# Tuning a minibinder against 2,3-dehydroadipyl-CoA hydratase

The starting design is a 72-residue minibinder with three helices and a short tail, modelled against 2,3-dehydroadipyl-CoA hydratase from Pseudomonadota. Its first helix lies across several target loops and a helix near the target's C-terminus. Its second offers glutamates to that helix's basic residues, while the third helix and tail add contacts nearby.

Target sequence: MSNFLVVRQGDTERWTLNDPATRNALSDGMVVALFEACLRAKADASLRTVVLTGGGGAFCAGGSLGHFASAIGQPLAEGAHDPLVDANRAFGDVLHALTELPQLLVVAVDGPALGGGFGLACCGDVVLATQRSVFATPEVTLGLPPAQIAPFVWRRLGDRAARDCLLSGRHFSASEACDLGLVNDVVADGEMEAALADTLARHRLAAPGALAATKQLLRRLHGPLPDLRDEAAIAFASALRGPEAAAGLKAFVRKQPAPWVEGGA

Starting binder: GELTPVQRRIREELEDVFAFLERVTEDEEELAEVRREFREAFEDIQRVADEGSSPEGIQRLLDKYQPFLPIF

Computed backbone of the complex, before any changes:
Amino acid sequence: MSNFLVVRQGDTERWTLNDPATRNALSDGMVVALFEACLRAKADASLRTVVLTGGGGAFCAGGSLGHFASAIGQPLAEGAHDPLVDANRAFGDVLHALTELPQLLVVAVDGPALGGGFGLACCGDVVLATQRSVFATPEVTLGLPPAQIAPFVWRRLGDRAARDCLLSGRHFSASEACDLGLVNDVVADGEMEAALADTLARHRLAAPGALAATKQLLRRLHGPLPDLRDEAAIAFASALRGPEAAAGLKAFVRKQPAPWVEGGA
Amino acid sequence: GELTPVQRRIREELEDVFAFLERVTEDEEELAEVRREFREAFEDIQRVADEGSSPEGIQRLLDKYQPFLPIF
């Protein structure tokens, strides 16, 4: 079964992240599939709505260690080409492509939305979350910057709430994520499909061209965000190859506190 | 038995975690522990496959090993 599922029903597509072994991690294949889906959707004038969700009880747990394993703690010679920069930038391309969709983008979160998954949710025009859903950007607790997602988190939540998420790495409930401005509606567990149907019905009142034009105006209201994809990719790759990421990721896998955490016996 | 796609993905992710830990673990006693733990994990995966890869068996593997995967 494919790790990225596309089901078309009328003028709506449901895109499902479907890698249950990793809780829908953003492998290279998943990133490519998402980007290609965005390019196809942008060119499809008959498509009105995209619903992005996760299968298997998670939305998206972000990056996997396997994606980064060979590079962690492994410095490169100064000036050497770093293929991690290219790979990390590709995820930035996905985030940009999602926010630039002319269609309505509804994100349906039922389960964990972590790191890159939190960033994907920030791209939604409407975000629904079940009560059981958990949200976090934990990268700094692992010795990594939240790099590509930072401008999207900042734009969605505003500066104060973005700092609360990105600098602490703490977990937020669905209700807290709603209070922060990420989640539009918190839904009872088991009620996501009914809530989706209601959300879609409300948005069918909007003319598709007018909706797309409105989304473009909204993107322009703050002036252009600087394009930070290259800078973010370089910062992520540099941190990943450094000693903090090696120590933080080892501690995470070993279920131990990172070495910079005070206290403990 | 032959691994299902889900079991292959779990094994692949665990293999990457193991390779990372082998590379960054300098203490020999700790490294021996890491090697033992991952040997047991790979044996668990194969045992579920040898027993027919029941949905319950696969779910037990997911429950046990997903908390180490994915990570950021």
């Amino acid at each position: 079964m494919s790790n990225f599922l596309v089901v078309r029903q009328g003028d709506t597509e449901r895109w499902t992240l479907n890698d249950p072994a990793t809780r829908n991690a953003l492998s290279d294949g998943m990133v490519v599939a998402l980007f290609e889906a965005c390019l196809r959707a942008k060119a499809d004038a008959s498509l009105r709505t995209v619903v992005l969700t996760g299968g298997g009880g998670a939305f998206c747990a972000g990056g996997s260690l396997g994606h980064f394993a060979s590079a962690i703690g492994q410095p490169l010679a100064e000036g050497a080409h770093d293929p991690l920069v290219d790979a990390n930038r590709a995820f930035g391309d996905v985030l940009h492509a999602l926010t630039e969709l002319p269609q309505l983008l509804v994100v349906a979160v039922d389960g964990p939305a972590l790191g890159g998954g939190f960033g994907l949710a920030c791209c939604g025009d409407v975000v629904l979350a079940t009560q059981r859903s958990v949200f976090a950007t934990p990268e700094v607790t692992l010795g990594l910057p939240p790099a590509q997602i930072a401008p999207f988190v900042w734009r969605r939540l505003g500066d104060r709430a973005a700092r609360d998420c990105l600098l602490s790495g703490r977990h937020f409930s669905a209700s807290e994520a709603c209070d922060l401005g990420l989640v539009n509606d918190v839904v009872a567990d088991g009620e996501m499909e009914a809530a989706l149907a209601d959300t879609l019905a409300r948005h069918r009142l909007a003319a598709p061209g007018a909706l797309a034009a409105t989304k473009q105006l909204l993107r322009r209201l703050h002036g252009p965000l600087p394009d930070l994809r290259d800078e973010a990719a370089i910062a992520f790759a540099s941190a990943l190859r450094g000693p903090e990421a090696a120590a933080g990721l080892k501690a995470f896998v070993r279920k131990q506190p990172a070495p910079w955490v005070e206290g403990g016996a | 038995g032959e691994l299902t796609p889900v079991q292959r993905r779990i094994r692949e992710e665990l293999e990457d975690v193991f390779a990372f830990l082998e590379r960054v673990t300098e203490d020999e006693e700790e490294l021996a522990e890491v090697r033992r733990e991952f040997r047991e994990a790979f044996e668990d995966i194969q045992r579920v496959a040898d027993e027919g890869s029941s949905p319950e068996g696969i779910q037990r593997l997911l429950d046990k090993y997903q908390p180490f995967l994915p990570i950021f």

Every structure and outcome here is computed, and none is measured. Each step is compared with the parent, the best design up to that point.

## Step 1: I71S

Ile71, in the binder's tail, only grazes target Gly63 and Phe252. Should we expect I71S to boost binding?

Yes, a boost is predicted, and I71S joins the parent. Ser71 hydrogen-bonds to target Arg23 and rests against target Leu114, while other binder residues gain contacts with target Ala21 and Thr22. A more compact residue probably lets the tail settle closer.

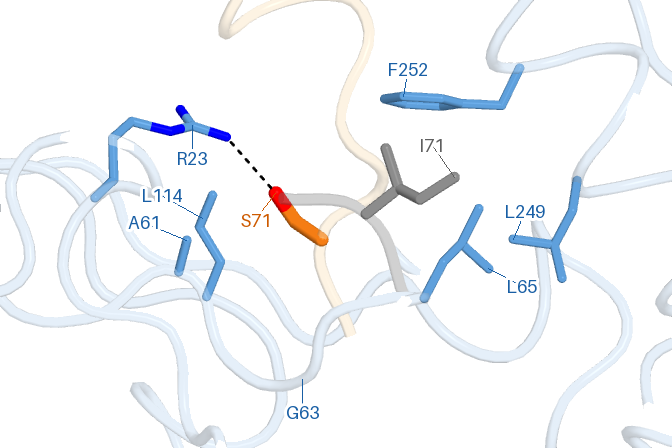
I71S, with the old side chain in gray, the new one in orange, and target residues including Arg23, Leu114 and Phe252 in blue. Throughout, dashed lines are the polar contacts of just the one model drawn; the text follows the consensus of the predictions, so the two can differ.

## Step 2: D16N/P70V

Binder Asp16, in helix 1, touches target Gly66, and the tail's Pro70 nestles against target Leu65, Leu249 and Phe252. Does D16N/P70V show higher affinity than the parent?

No, predicted affinity falls. Asn16 adds a hydrogen bond to the backbone of target Gly66, but Val70 only skims the surface. Looser tail packing may be responsible, though this step cannot separate the two mutations.

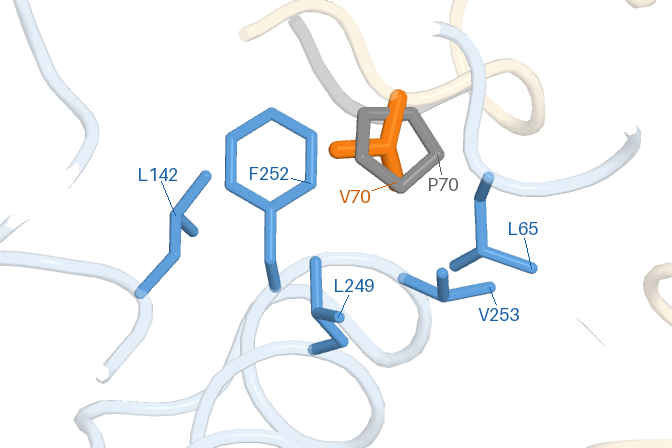
P70V beside target Leu65, Leu249 and Phe252.

## Step 3: I10L

Binder Ile10, in helix 1, lightly brushes target Ala21. Does I10L push affinity up or down?

Neither, according to the prediction, so the parent stays. Leu10 makes the same glancing contact, which suggests that this spot hardly distinguishes the two shapes.

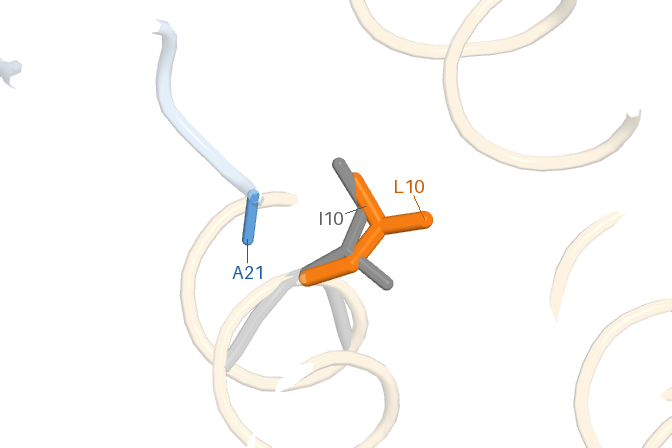
I10L next to target Ala21.

## Step 4: Q66K

Binder Gln66, in helix 3, hydrogen-bonds to the backbone of target Pro20 and Ala21 and leans on target Arg23. How does Q66K alter recognition?

Modelled recognition worsens. Lys66 still touches target Arg23 but loses both backbone bonds. Lysine probably fits the loop's hydrogen-bonding geometry poorly, and it puts a positive charge beside an arginine.

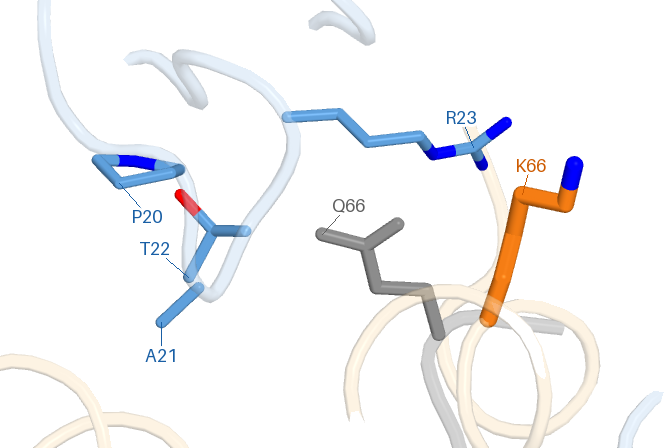
Q66K with target Pro20, Ala21, Thr22 and Arg23.

## Step 5: R23F/P70D

The binder's own Arg23, in helix 1, hydrogen-bonds to the backbone of target Ala69 and Ile72. Binder Pro70 covers target Leu65, Leu249 and Phe252. Is R23F/P70D likely to strengthen binding?

No, expect a steep decline. The binder can no longer be placed on the target with confidence, so there are no new contacts to read. Phenylalanine cannot donate arginine's hydrogen bonds, and aspartate brings a charge to a hydrophobic patch; either or both could be to blame.

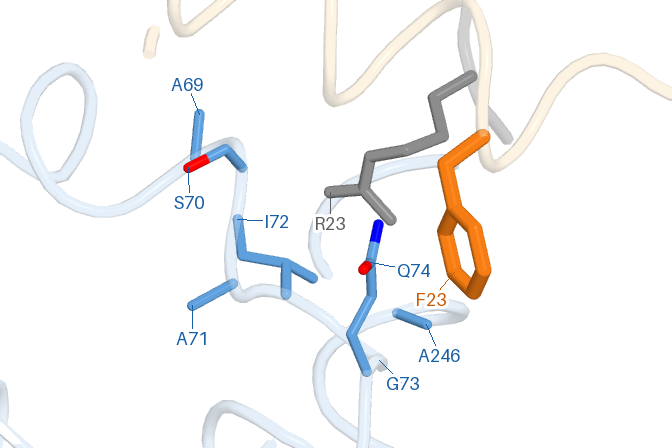
R23F near target Ala69, Ser70, Ile72 and Gln74.

## Step 6: Q66H

The parent's Gln66 holds the backbone of target Pro20 and Ala21 through hydrogen bonds. Does Q66H enhance affinity?

No, predicted affinity is comparable, and glutamine stays. His66 keeps both bonds and the contact with target Arg23, although binder Phe68 slips off target Lys255. Set beside lysine, this suggests that preserving the backbone bonds matters more than which residue makes them.

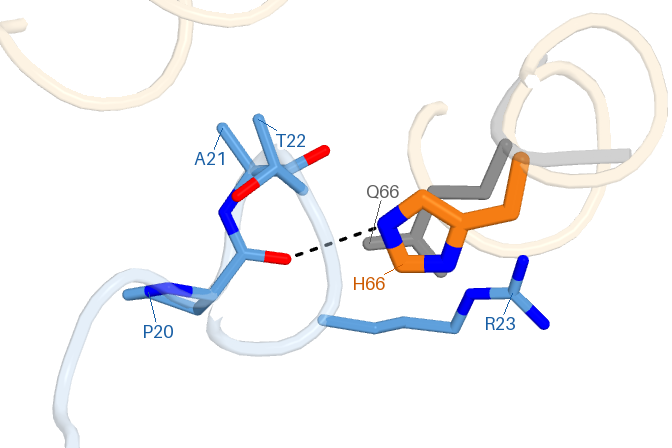
Q66H alongside target Pro20, Ala21 and Arg23.

## Step 7: L21Y

Binder Leu21, in helix 1, sits against target Lys250, Val253 and Arg254. Which way does L21Y move affinity?

Down, in the prediction. Tyr21 keeps those neighbours and hydrogen-bonds to target Arg254, but binder Glu30 loses its salt bridge to that arginine. The bulky ring may disturb the charge network more than its new bond repays.

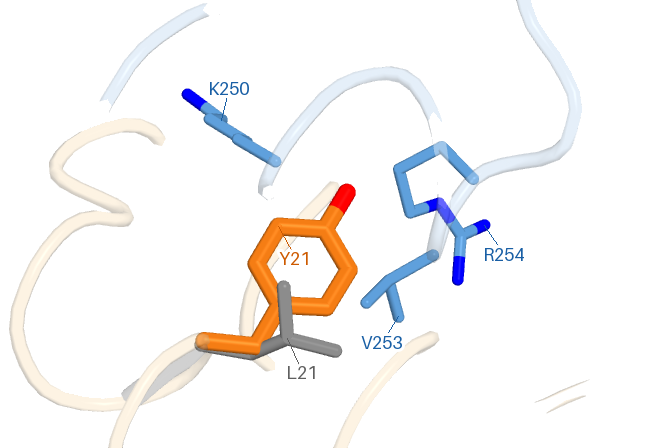
L21Y facing target Lys250, Val253 and Arg254.

## Step 8: L21V

L21V shortens the same binder leucine, which spans target Lys250, Val253 and Arg254. What does that do to recognition?

Predicted recognition improves, and L21V is carried forward with I71S. Val21 gives up target Lys250 but keeps Val253 and Arg254, and binder Phe38 now reaches target Val253. A smaller hydrophobic residue seems to let helix 2 close in while sparing the salt bridges.

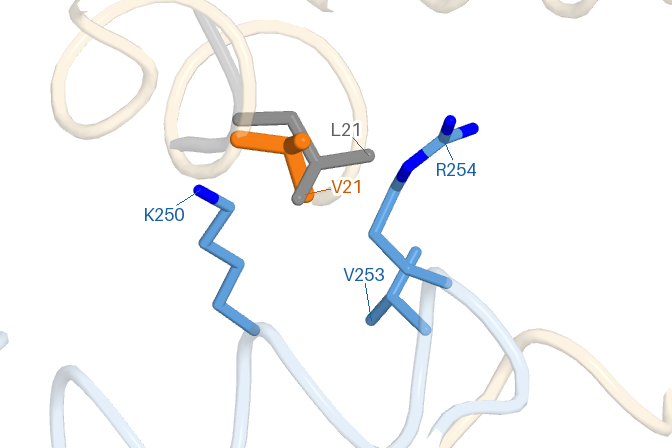
L21V against target Lys250, Val253 and Arg254.

## Step 9: R9Y/Q66D

Binder Arg9, in helix 1, forms a salt bridge with target Asp19 and touches target Ala21 and Thr22. Binder Gln66 bonds to the same loop's backbone. Should R9Y/Q66D boost binding?

No, a large drop is predicted. Tyr9 loses the salt bridge, and Asp66 trades the backbone bonds for a salt bridge with target Arg23. The new charge pair apparently cannot replace what is lost, though each mutation's share is unknown.

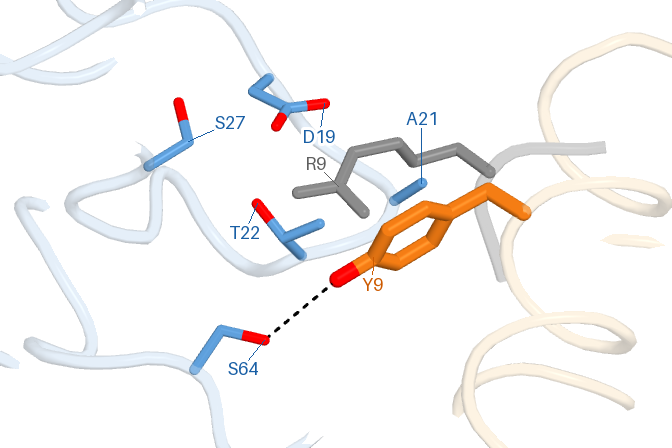
R9Y near target Asp19, Ala21 and Thr22.

## Step 10: P70V

Binder Pro70 still rests on target Leu65, Leu249 and Phe252. Does P70V by itself raise affinity above the parent's?

No, computed affinity is diminished. Val70 keeps those partners and adds target Leu142, so the local contacts do not explain the decline. Farther away, binder Val6 and Arg9 lose packing on the target's Asp19 to Thr22 loop. Proline's rigidity may help seat the whole binder.

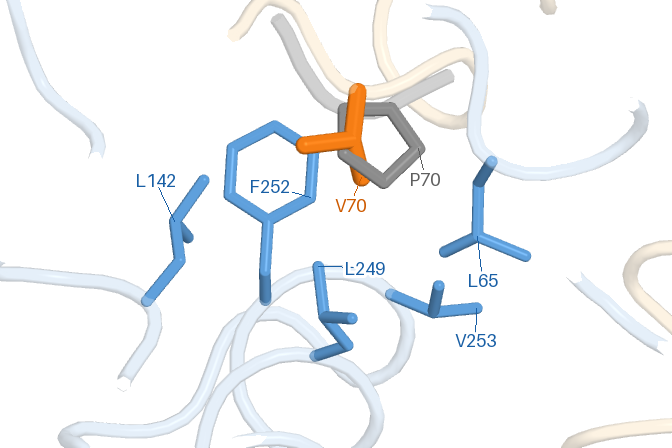
P70V among target Leu65, Leu142, Leu249 and Phe252.

## Step 11: E30D/L62I

Binder Glu30, in helix 2, forms salt bridges with target Lys250 and Arg254, while Leu62, in helix 3, just reaches target Pro20 and Ala21. Does E30D/L62I send affinity up or down?

Sharply down, the prediction says. Asp30 finds no stable target contact. Ile62 packs against target Pro20, but binder Gln66 loses its bond to that residue's backbone. Aspartate is probably too short to reach the basic pair, although the isoleucine may also contribute.

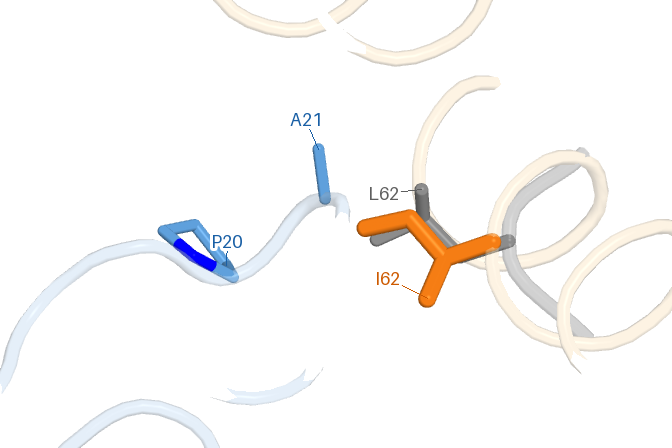
L62I beside target Pro20 and Ala21.

## Step 12: V21D/F68V

Binder Val21 touches target Val253 and Arg254, and Phe68, in helix 3, lies against target Val253 and Lys255. How does V21D/F68V change recognition?

Modelled recognition becomes much worse. Asp21 gains a salt bridge with target Arg254, while Val68 merely grazes target Phe252. Placing a charge against target Val253 and removing an aromatic ring could both be costly.

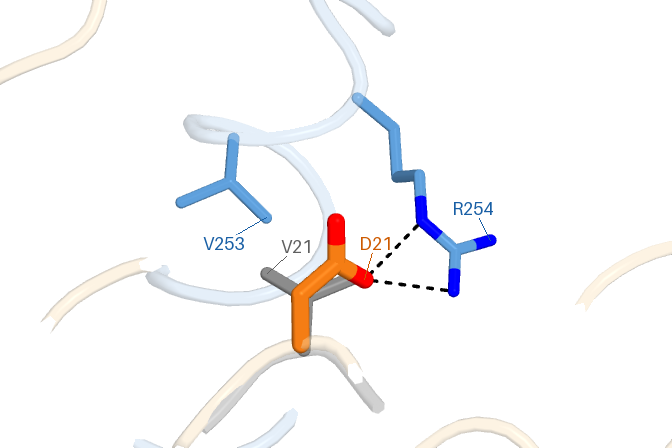
V21D with target Val253 and Arg254.

## Step 13: F20H

Binder Phe20, in helix 1, fits among target Ile72, Ala246, Leu249 and Lys250. Can we expect tighter binding from F20H?

No, expect a large decline. His20 retains most of those neighbours and even hydrogen-bonds to the backbone of target Ala246. The site is mostly nonpolar, so burying a polar ring probably costs more than the bond returns.

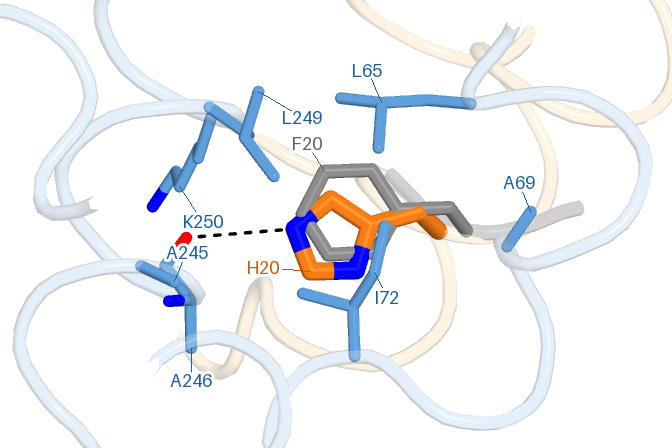
F20H surrounded by target Ile72, Ala246, Leu249 and Lys250.

## Step 14: F20L

F20L replaces the same binder ring, lodged between target Ile72 and the Ala246 to Lys250 stretch, with a smaller hydrophobic side chain. Is affinity enhanced?

No, predicted affinity drops, though less than with histidine. Leu20 contacts only target Ile72. Together, the two variants suggest that this site needs both nonpolar character and enough size to span it.

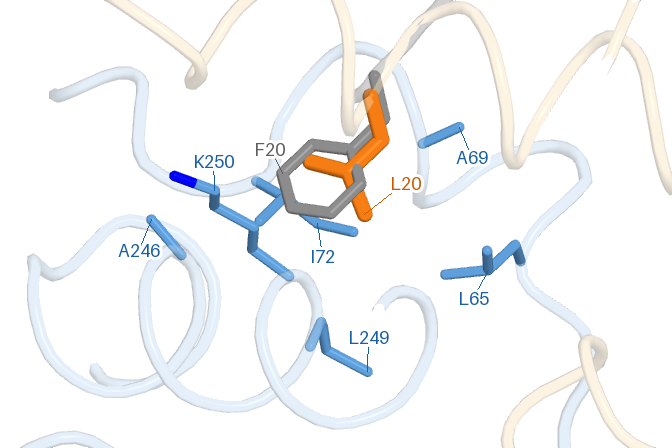
F20L with target Ile72, Ala246 and Leu249.

## Step 15: I10L/S71P

Binder Ile10 skims target Ala21, while binder Ser71 hydrogen-bonds to target Arg23 and touches target Leu114. Does I10L/S71P move affinity up or down?

Up, by prediction, and both mutations enter the parent. Pro71 gives up the hydrogen bond and packs against target Leu114, Pro138 and Phe252, whereas Leu10 still only brushes target Ala21. Since I10L alone changes little in an earlier parent, proline is the likelier contributor, perhaps because its compact ring fits the patch and stiffens the tail.

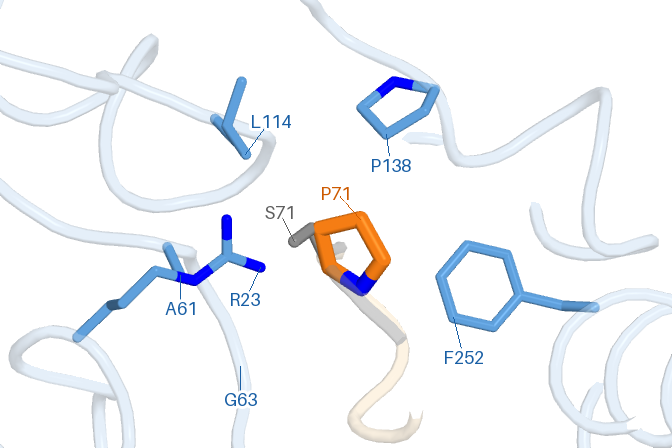
S71P near target Arg23, Leu114, Pro138 and Phe252.

## Step 16: E13Q

Binder Glu13, in helix 1, rests against target Thr22. How does E13Q affect recognition?

Predicted recognition is essentially unchanged, so glutamate stays. Gln13 keeps the same contact, although binder Gln66 lets go of target Ala21. The negative charge seems to matter little here.

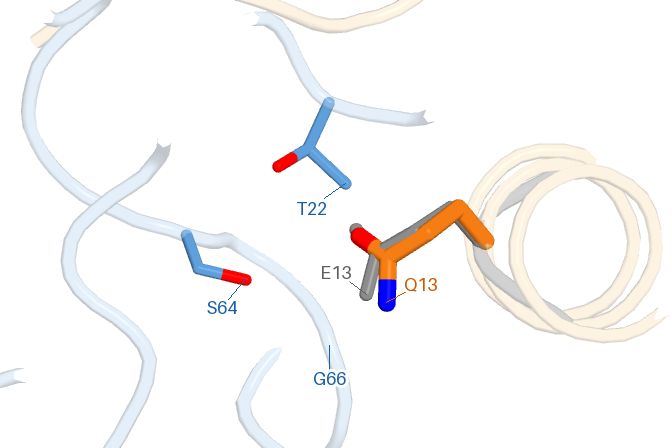
E13Q beside target Thr22, Ser64 and Gly66.

## The resulting design: I10L/L21V/I71P

The best design is the variant from step 15. It is predicted to bind far better than the start, and its interface is modelled with confidence.

Final binder: GELTPVQRRLREELEDVFAFVERVTEDEEELAEVRREFREAFEDIQRVADEGSSPEGIQRLLDKYQPFLPPF

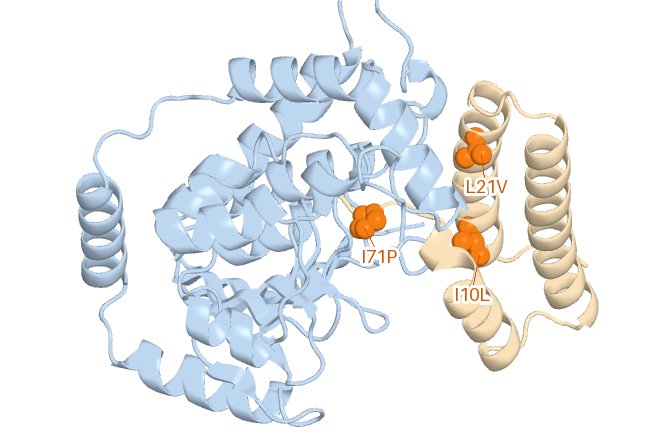
The whole final complex, with the target in pale blue, the binder in pale orange, and the side chains of I10L, L21V and I71P as orange spheres.

## What this target wants from a binder

The predictions favor well-fitted hydrophobic residues against the target helix that carries Leu249, Phe252 and Val253. Binder position 20 does best with phenylalanine's large nonpolar ring, and position 21 with a small valine. In the tail, prolines are preferred at 70 and 71, where they cover target Leu65, Leu114, Pro138, Leu249 and Phe252.

Around that core, the favored designs keep their polar anchors. Binder position 66 takes glutamine or histidine to bond with the backbone of target Pro20 and Ala21. Binder Arg9 pairs with target Asp19, binder Arg23 holds the target backbone around Ala69 to Ile72, and binder Glu30 reaches target Lys250 and Arg254. Those three change only in double mutants, so their individual importance is less certain. Binder positions 10 and 13 tolerate conservative swaps.

On the binder, the predictions argue against a polar or smaller residue at 20, a bulky ring at 21, lysine at 66 and valine at 70. They also caution against chasing a new hydrogen bond or salt bridge at the expense of existing contacts, since several variants gain one and are still predicted to bind more weakly.